# A nanobody against a recombinase catalytic domain

The starting design was a 116-residue nanobody seated against a helix and nearby loops of its target, a resolvase/invertase-type recombinase catalytic domain-containing protein from Kitasatospora indigofera. Every structure and every effect on binding described here was computed, not measured.

Target sequence: MLQEPPHLPVGRVSVALYVVTNDPTLAEALAEHCRRYAEAREWDVAVCAEDQLPEQPLDQRTGWNSVTAALSGGSASGIVTWTRSMVAATGDSWDQLAALVADRGAFLAAAALDTPDGRTHLAQ

Starting nanobody: QVQLQESGGGLVQAGGSLRLSCVASGRISENDLLVWFRQAPGKERKFVAAIFKSKTSYAESVKGRFTISRDNAKNTVHLQMNSLKPEDTAVYYCHSIDFDEYEEYWGKGTQVTVSS

Predicted structure:
Amino acid sequence: MLQEPPHLPVGRVSVALYVVTNDPTLAEALAEHCRRYAEAREWDVAVCAEDQLPEQPLDQRTGWNSVTAALSGGSASGIVTWTRSMVAATGDSWDQLAALVADRGAFLAAAALDTPDGRTHLAQ
Amino acid sequence: QVQLQESGGGLVQAGGSLRLSCVASGRISENDLLVWFRQAPGKERKFVAAIFKSKTSYAESVKGRFTISRDNAKNTVHLQMNSLKPEDTAVYYCHSIDFDEYEEYWGKGTQVTVSS
């Protein structure tokens, strides 16, 4: 399955990075992968947030609230998470979330799945 | 260039175990993020497990049943899969992210089939 291309705003794209894990060392590694995913696409990173409990509802997650605040405030027009399961329990809930984000003129991407070729050079 | 090669897949009855291996043609270091993904027929590729240094994370559906580990001396990452279920049937892919060289690699996958 090919991911649907996100709708991008005209001009410079800026994103919020978001990861969920209970370990700070792993969180740093996952966020760094998301950052390189954004950098390869020449996207700026406006905020990097994390949470630790994937079972917690999104609206109760402090890190997720920072991400949605960045979207509402206009500092980010996209969200880059690492895997879909960080924000969605099922494929259906991912599609619903992506649609809600798209209704606000932004996009939702999962960095771990969007490098389908065997090799990618990342910008420094 | 680094190449990743998975092995250890096959046909197993539900409740059984398999151990997957992924061998890298280049050196694996502590600064590599190593990941297993799986893809069931007609479905998207999904996260299974990750290891960075000594820290691990698992998809909820496999916690307590699967264990990811690494052997840097052999340039290998493993996935020990216990208590297998038909829902675990998929092609399993090894993925590496090298933070020192800014490179990522995917393996070709190994088929795991769990019969009921």

Numbering runs sequentially along each chain, not by an antibody scheme. The binder's CDR3 loop lay along the target helix bearing A29, H33 and R36, while CDR2 reached target D23 and T25. CDR1 and framework side chains gathered around target W82, and binder E44 formed a salt bridge with target R84.

Each candidate was made from, and compared with, the best design so far. Its mutations were dropped unless described as kept.

## Around target W82 and the neighboring helix

The first candidate combined A50P in CDR2 with Y105R in CDR3, replacing residues that had no consistent contact with the target. It outperformed the starting design in silico, and both mutations were kept. The pose shifted: P50 rested against target L26 and W82, R105 found no steady partner, and binder R45 lost touch with target L113. Proline's ring may have filled a hydrophobic gap, although neither mutation was tested alone.

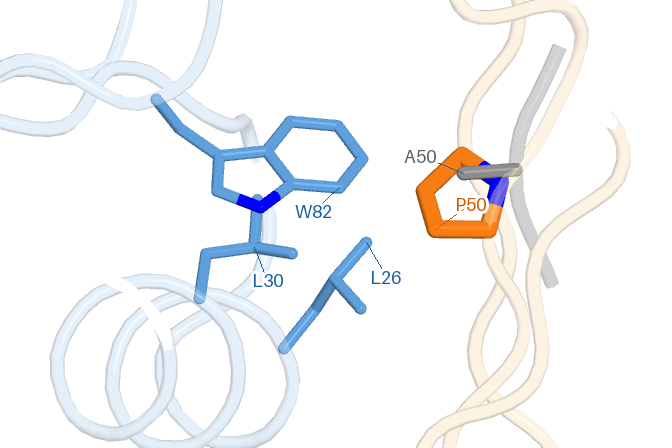
A50P beside target L26, L30 and W82, with the old side chain gray, the new one orange and target residues blue. Only one of the repeated predictions is pictured each time, with dashes for its possible hydrogen bonds; the text goes by what most predictions agree on, which may be fewer bonds.

Next, K53A/I97L changed a CDR2 lysine that grazed target T25 and a CDR3 isoleucine that leaned on target H33. The pair was predicted to diminish binding sharply, and no reliable pose emerged. Leucine branches farther from the backbone than isoleucine and may have fitted H33 poorly, but losing the lysine could also have mattered.

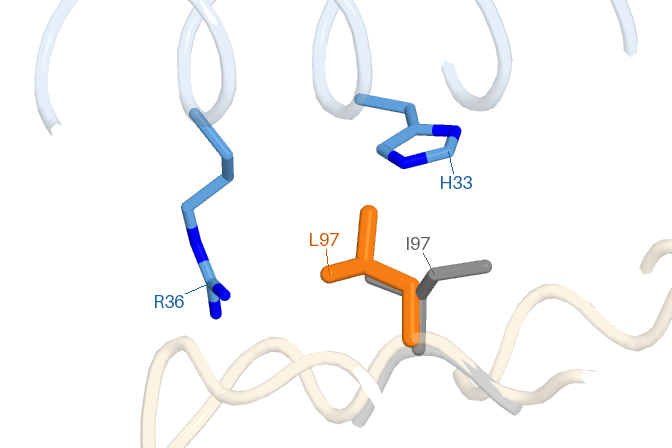
I97L laid onto the earlier design's pose, with target H33 and R36.

F52R, on its own, replaced the CDR2 phenylalanine lying against target T25 and A29. This candidate underperformed badly in silico and could not be placed with confidence. Those small target side chains probably offer a shallow surface better suited to a flat, nonpolar ring than to a flexible, charged arginine.

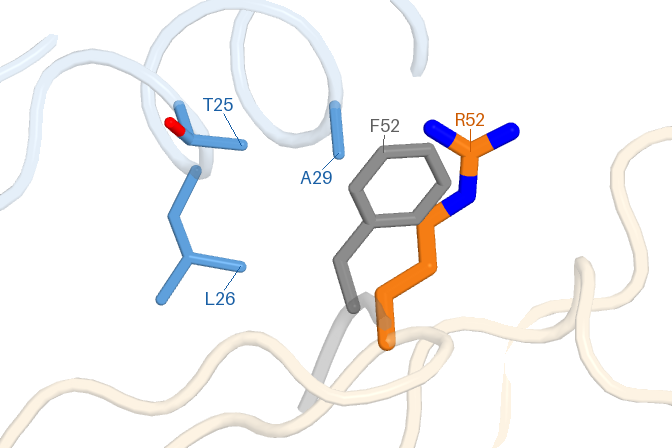
F52R with target T25, L26 and A29.

F52E/Y102K put an acid at the same site and a lysine in place of the CDR3 tyrosine resting on target R36. Predicted binding fell steeply, leaving no trustworthy pose. Glutamate would be costly to bury against T25 and A29, and lysine might repel R36, so either could have contributed.

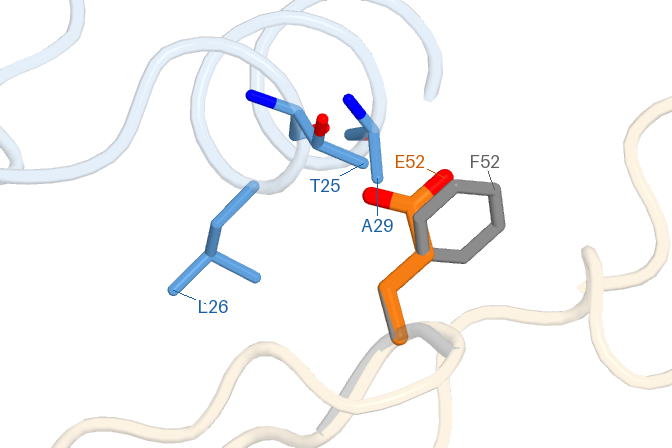
F52E laid onto the earlier design's pose, with target T25, L26 and A29.

## Target D23 and the surfaces under the CDR loops

K55Y exchanged a CDR2 lysine that touched target T25 and made a salt bridge with target D23. The mutation was predicted to diminish binding. Tyrosine still lay against both residues, but the salt bridge was gone. Losing a polar partner for D23 apparently outweighed a new backbone hydrogen bond between binder F99 and target R36.

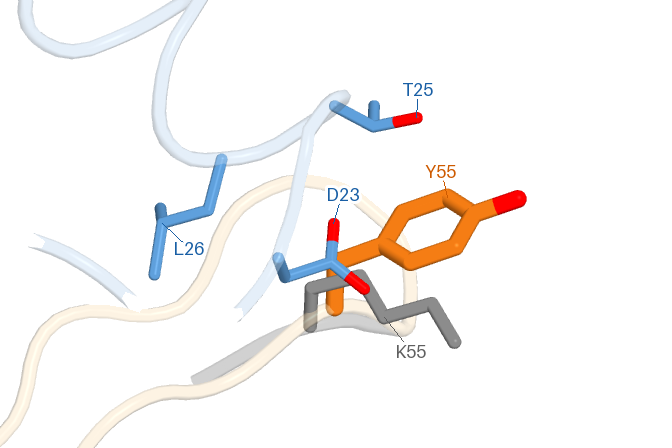
K55Y with target D23, T25 and L26.

V35L/I97K enlarged the CDR1 valine on target W82 and gave a charge to the position on target H33. In silico it underperformed by a wide margin, with no dependable pose. Leucine may have crowded the tryptophan, or lysine may have been a poor substitute for a compact hydrophobic contact.

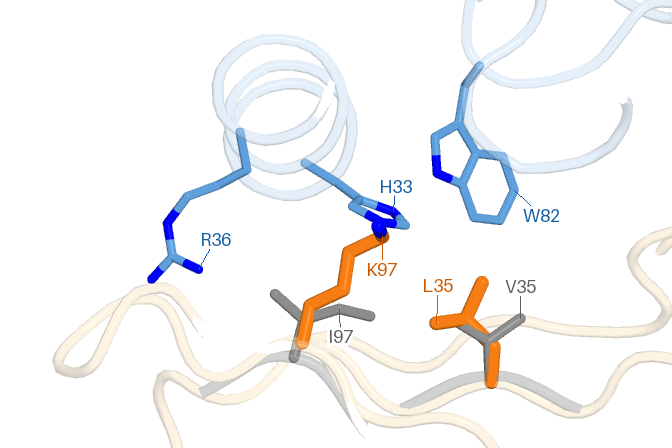
V35L/I97K laid onto the earlier design's pose, with target H33, R36 and W82.

Within CDR3, F99Y/E103Q altered a phenylalanine spanning target A29, E32 and H33 and a glutamate that brushed target R36. Together they were predicted to diminish binding greatly. Yet Y99 preserved the old contacts and added hydrogen bonds, to the backbone of A29 and through its own backbone to R36, while Q103 had no stable partner. The contacts do not explain so large a drop, though removing a negative charge near R36 may have played a part.

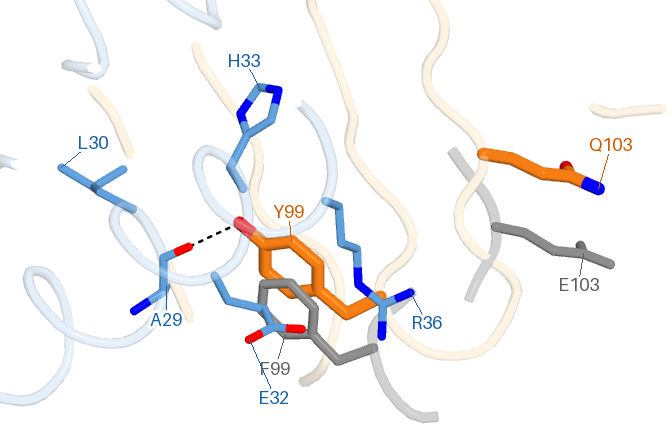
F99Y/E103Q with target A29, L30, E32, H33 and R36.

V35Y/K53S replaced the valine against target W82 and the lysine at the edge of target T25. The candidate strongly underperformed in silico, and its placement was uncertain. A tyrosine could be too bulky beside W82, although its effect cannot be separated from that of the serine.

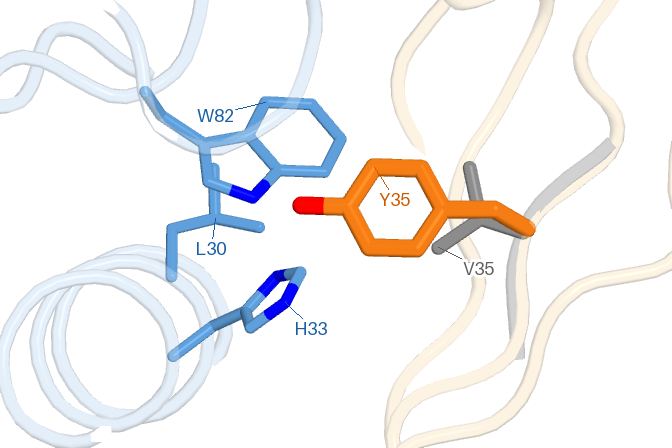
V35Y laid onto the earlier design's pose, with target L30, H33 and W82.

In L33I/K55R, the substitutions fell on the CDR1 leucine touching target A29 and L30 and the lysine paired with target D23. The result underperformed the best design so far in silico. Both new residues retained their predecessors' contacts, including the salt bridge, but binder F99 lost its contact with target A29. A change in side-chain shape may therefore have disturbed neighboring packing.

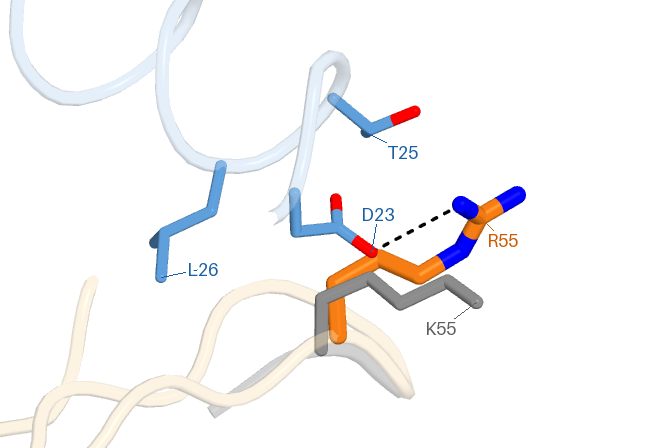
K55R with target D23, T25 and L26.

K55M/E104K removed the charge facing target D23 and reversed that of the CDR3 glutamate hydrogen-bonded to target H33. A large loss of binding was predicted. The nanobody adopted a different pose, with M55 against target H33, Y37, W82 and T115, and K104 just reaching target N22 and D23. The original polar contacts had plausibly helped to set its orientation.

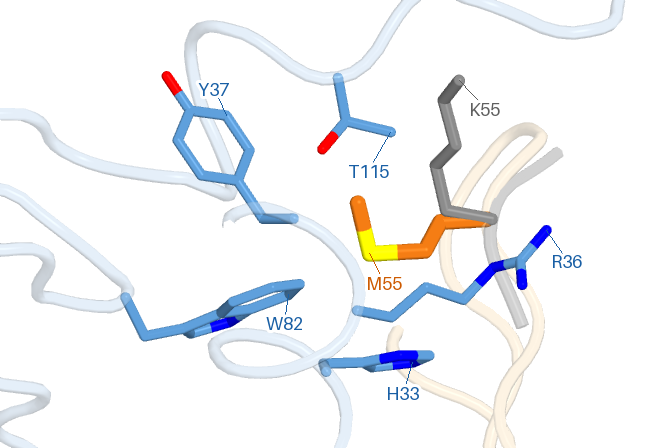
K55M, with the old binder laid onto the new pose, beside target H33, R36, Y37, W82 and T115.

## CDR2 and the target stretch from V20 to L30

L33F/F52L swapped residue types between the leucine on target A29 and L30 and the phenylalanine on target T25 and A29. This underperformed severely in silico and gave no convincing pose. Both positions remained hydrophobic, which suggests that size and shape mattered at one or both.

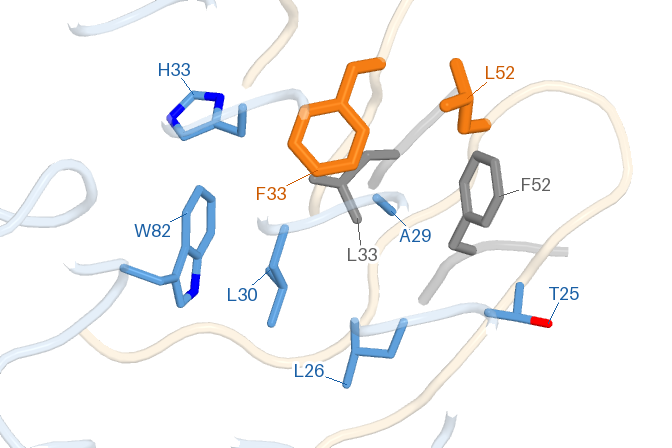
L33F/F52L with target T25, L26, A29, L30, H33 and W82.

F52H/S57G changed that phenylalanine along with a CDR2 serine in faint contact with target T21 and L26. The combination was predicted to diminish binding markedly. H52 held on to target A29 but lost T25, and G57 only skimmed L26, although binder F99 gained a backbone hydrogen bond to target R36. The smaller, more polar ring probably covered the helix less well, and glycine may have loosened the loop.

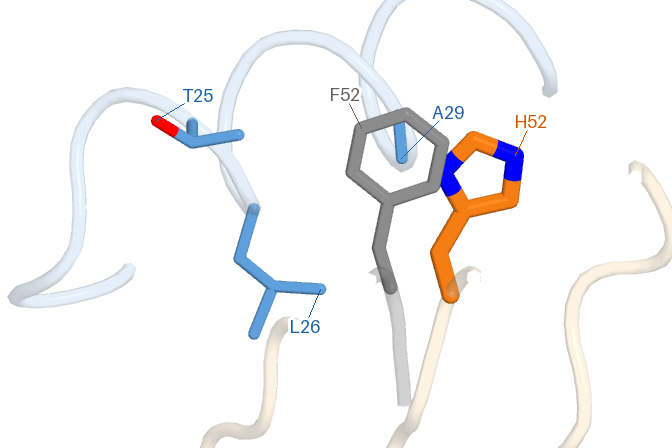
F52H with target T25, L26 and A29.

K55H/S57Y introduced rings in place of the lysine on target D23 and T25 and the serine near target T21 and L26. It was predicted to boost binding, and both mutations were kept. H55 hydrogen-bonded to D23 while staying against T25, and Y57 spread over target T21, N22 and L26. Broader packing with a polar partner still available to D23 is a likely explanation, though the share of each mutation is unknown.

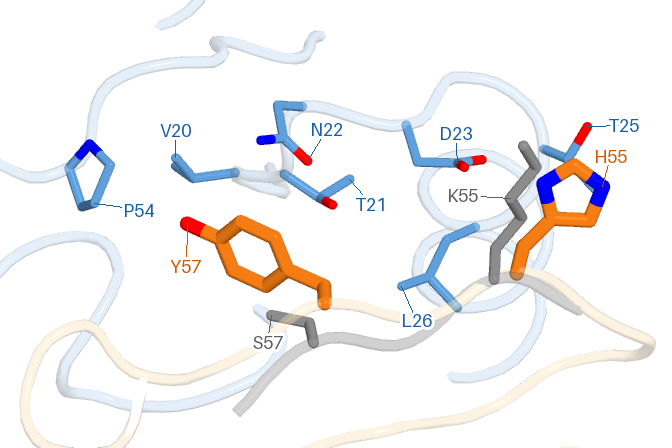
K55H/S57Y with target V20, T21, N22, D23, T25, L26 and P54.

## Along the target helix from L26 to R36

L33W/I97E replaced the leucine against target A29 and L30 and the isoleucine against target H33. In silico, the candidate fell far short of the best design so far, and no pose was well supported. Tryptophan may have overfilled its space, while glutamate brought charge to a previously nonpolar position.

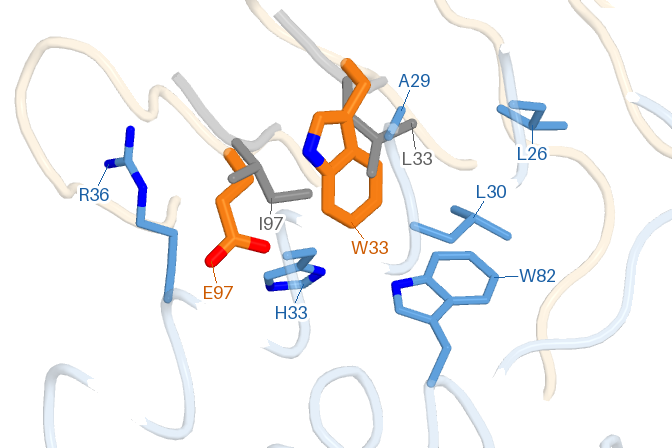
L33W/I97E laid onto the earlier design's pose, with target L26, A29, L30, H33, R36 and W82.

Y102D changed only the tyrosine lying against target R36. It outperformed the best design so far in silico and was kept. Aspartate formed a salt bridge with R36, and binder R45 regained its contact with target L113. Charge pairing seems to have suited this arginine better than aromatic packing, consistent with the possible repulsion in the earlier Y102K candidate.

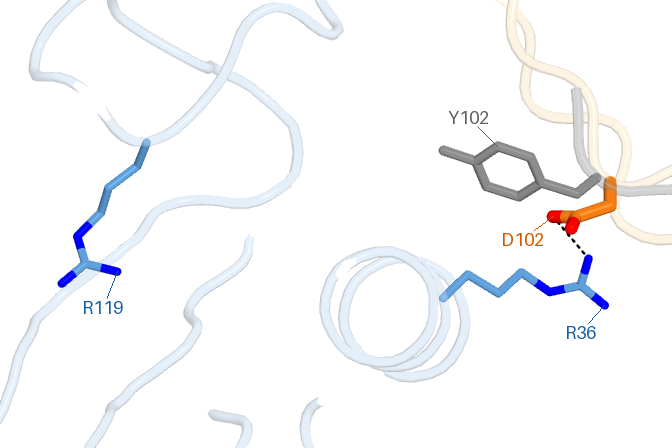
Y102D with target R36 and R119.

P50E/D98H altered the proline nestled among target L26, L30 and W82 and a CDR3 aspartate in marginal contact with target R36. These mutations were predicted to diminish binding drastically, and the complex could not be modelled reliably. Burying an acid in a hydrophobic patch and removing one near an arginine are both plausible causes.

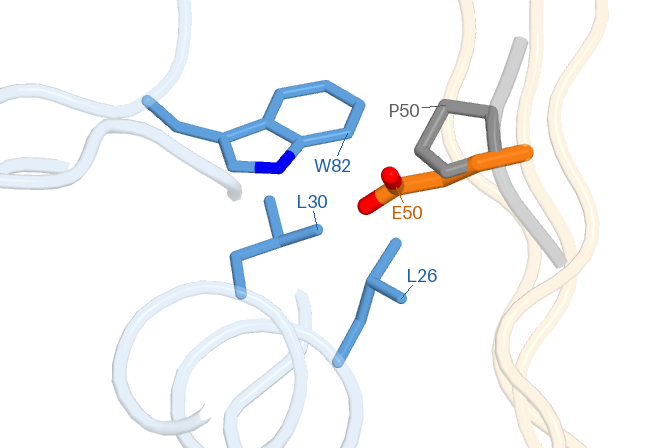
P50E laid onto the earlier design's pose, with target L26, L30 and W82.

## The whole interface

The best design overall carried A50P/K55H/S57Y/Y102D/Y105R. It far outperformed the starting design in silico, and its interface was predicted with confidence.

Final nanobody: QVQLQESGGGLVQAGGSLRLSCVASGRISENDLLVWFRQAPGKERKFVAPIFKSHTYYAESVKGRFTISRDNAKNTVHLQMNSLKPEDTAVYYCHSIDFDEDEERWGKGTQVTVSS

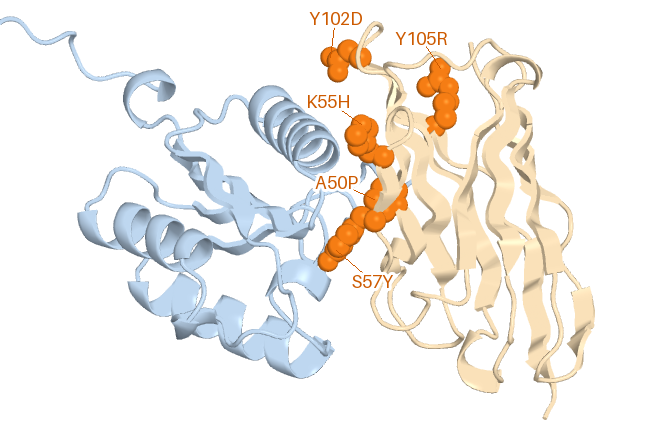
The final complex, with the target pale blue, the binder pale orange and side chains that differ from the start as orange spheres.

The predictions favored a closely fitted, nonpolar center, with binder L33, V35, F37, F47 and P50 covering the patch formed by target L26, L30 and W82. Along the target helix, they favored binder F52 over T25 and A29, and binder I97 and F99 against H33. Among these, only position 52 was changed alone, so the evidence for the others is less direct.

Around that center, the favored binder had a hydrogen-bonding histidine at 55 for target D23, a tyrosine at 57 over target V20 to N22 and L26, and an acid at 102 for target R36. It also retained glutamates at 44 and 104, for target R84 and H33 respectively.

The predictions argued against charge at binder positions 50, 52 and 97, extra bulk at 33 and 35, and leaving target D23 without a polar partner, although most of these lessons came from paired mutations. Even candidates with conservative swaps in the center underperformed in silico, so a binder for this surface probably needs to match its shape as well as its chemistry.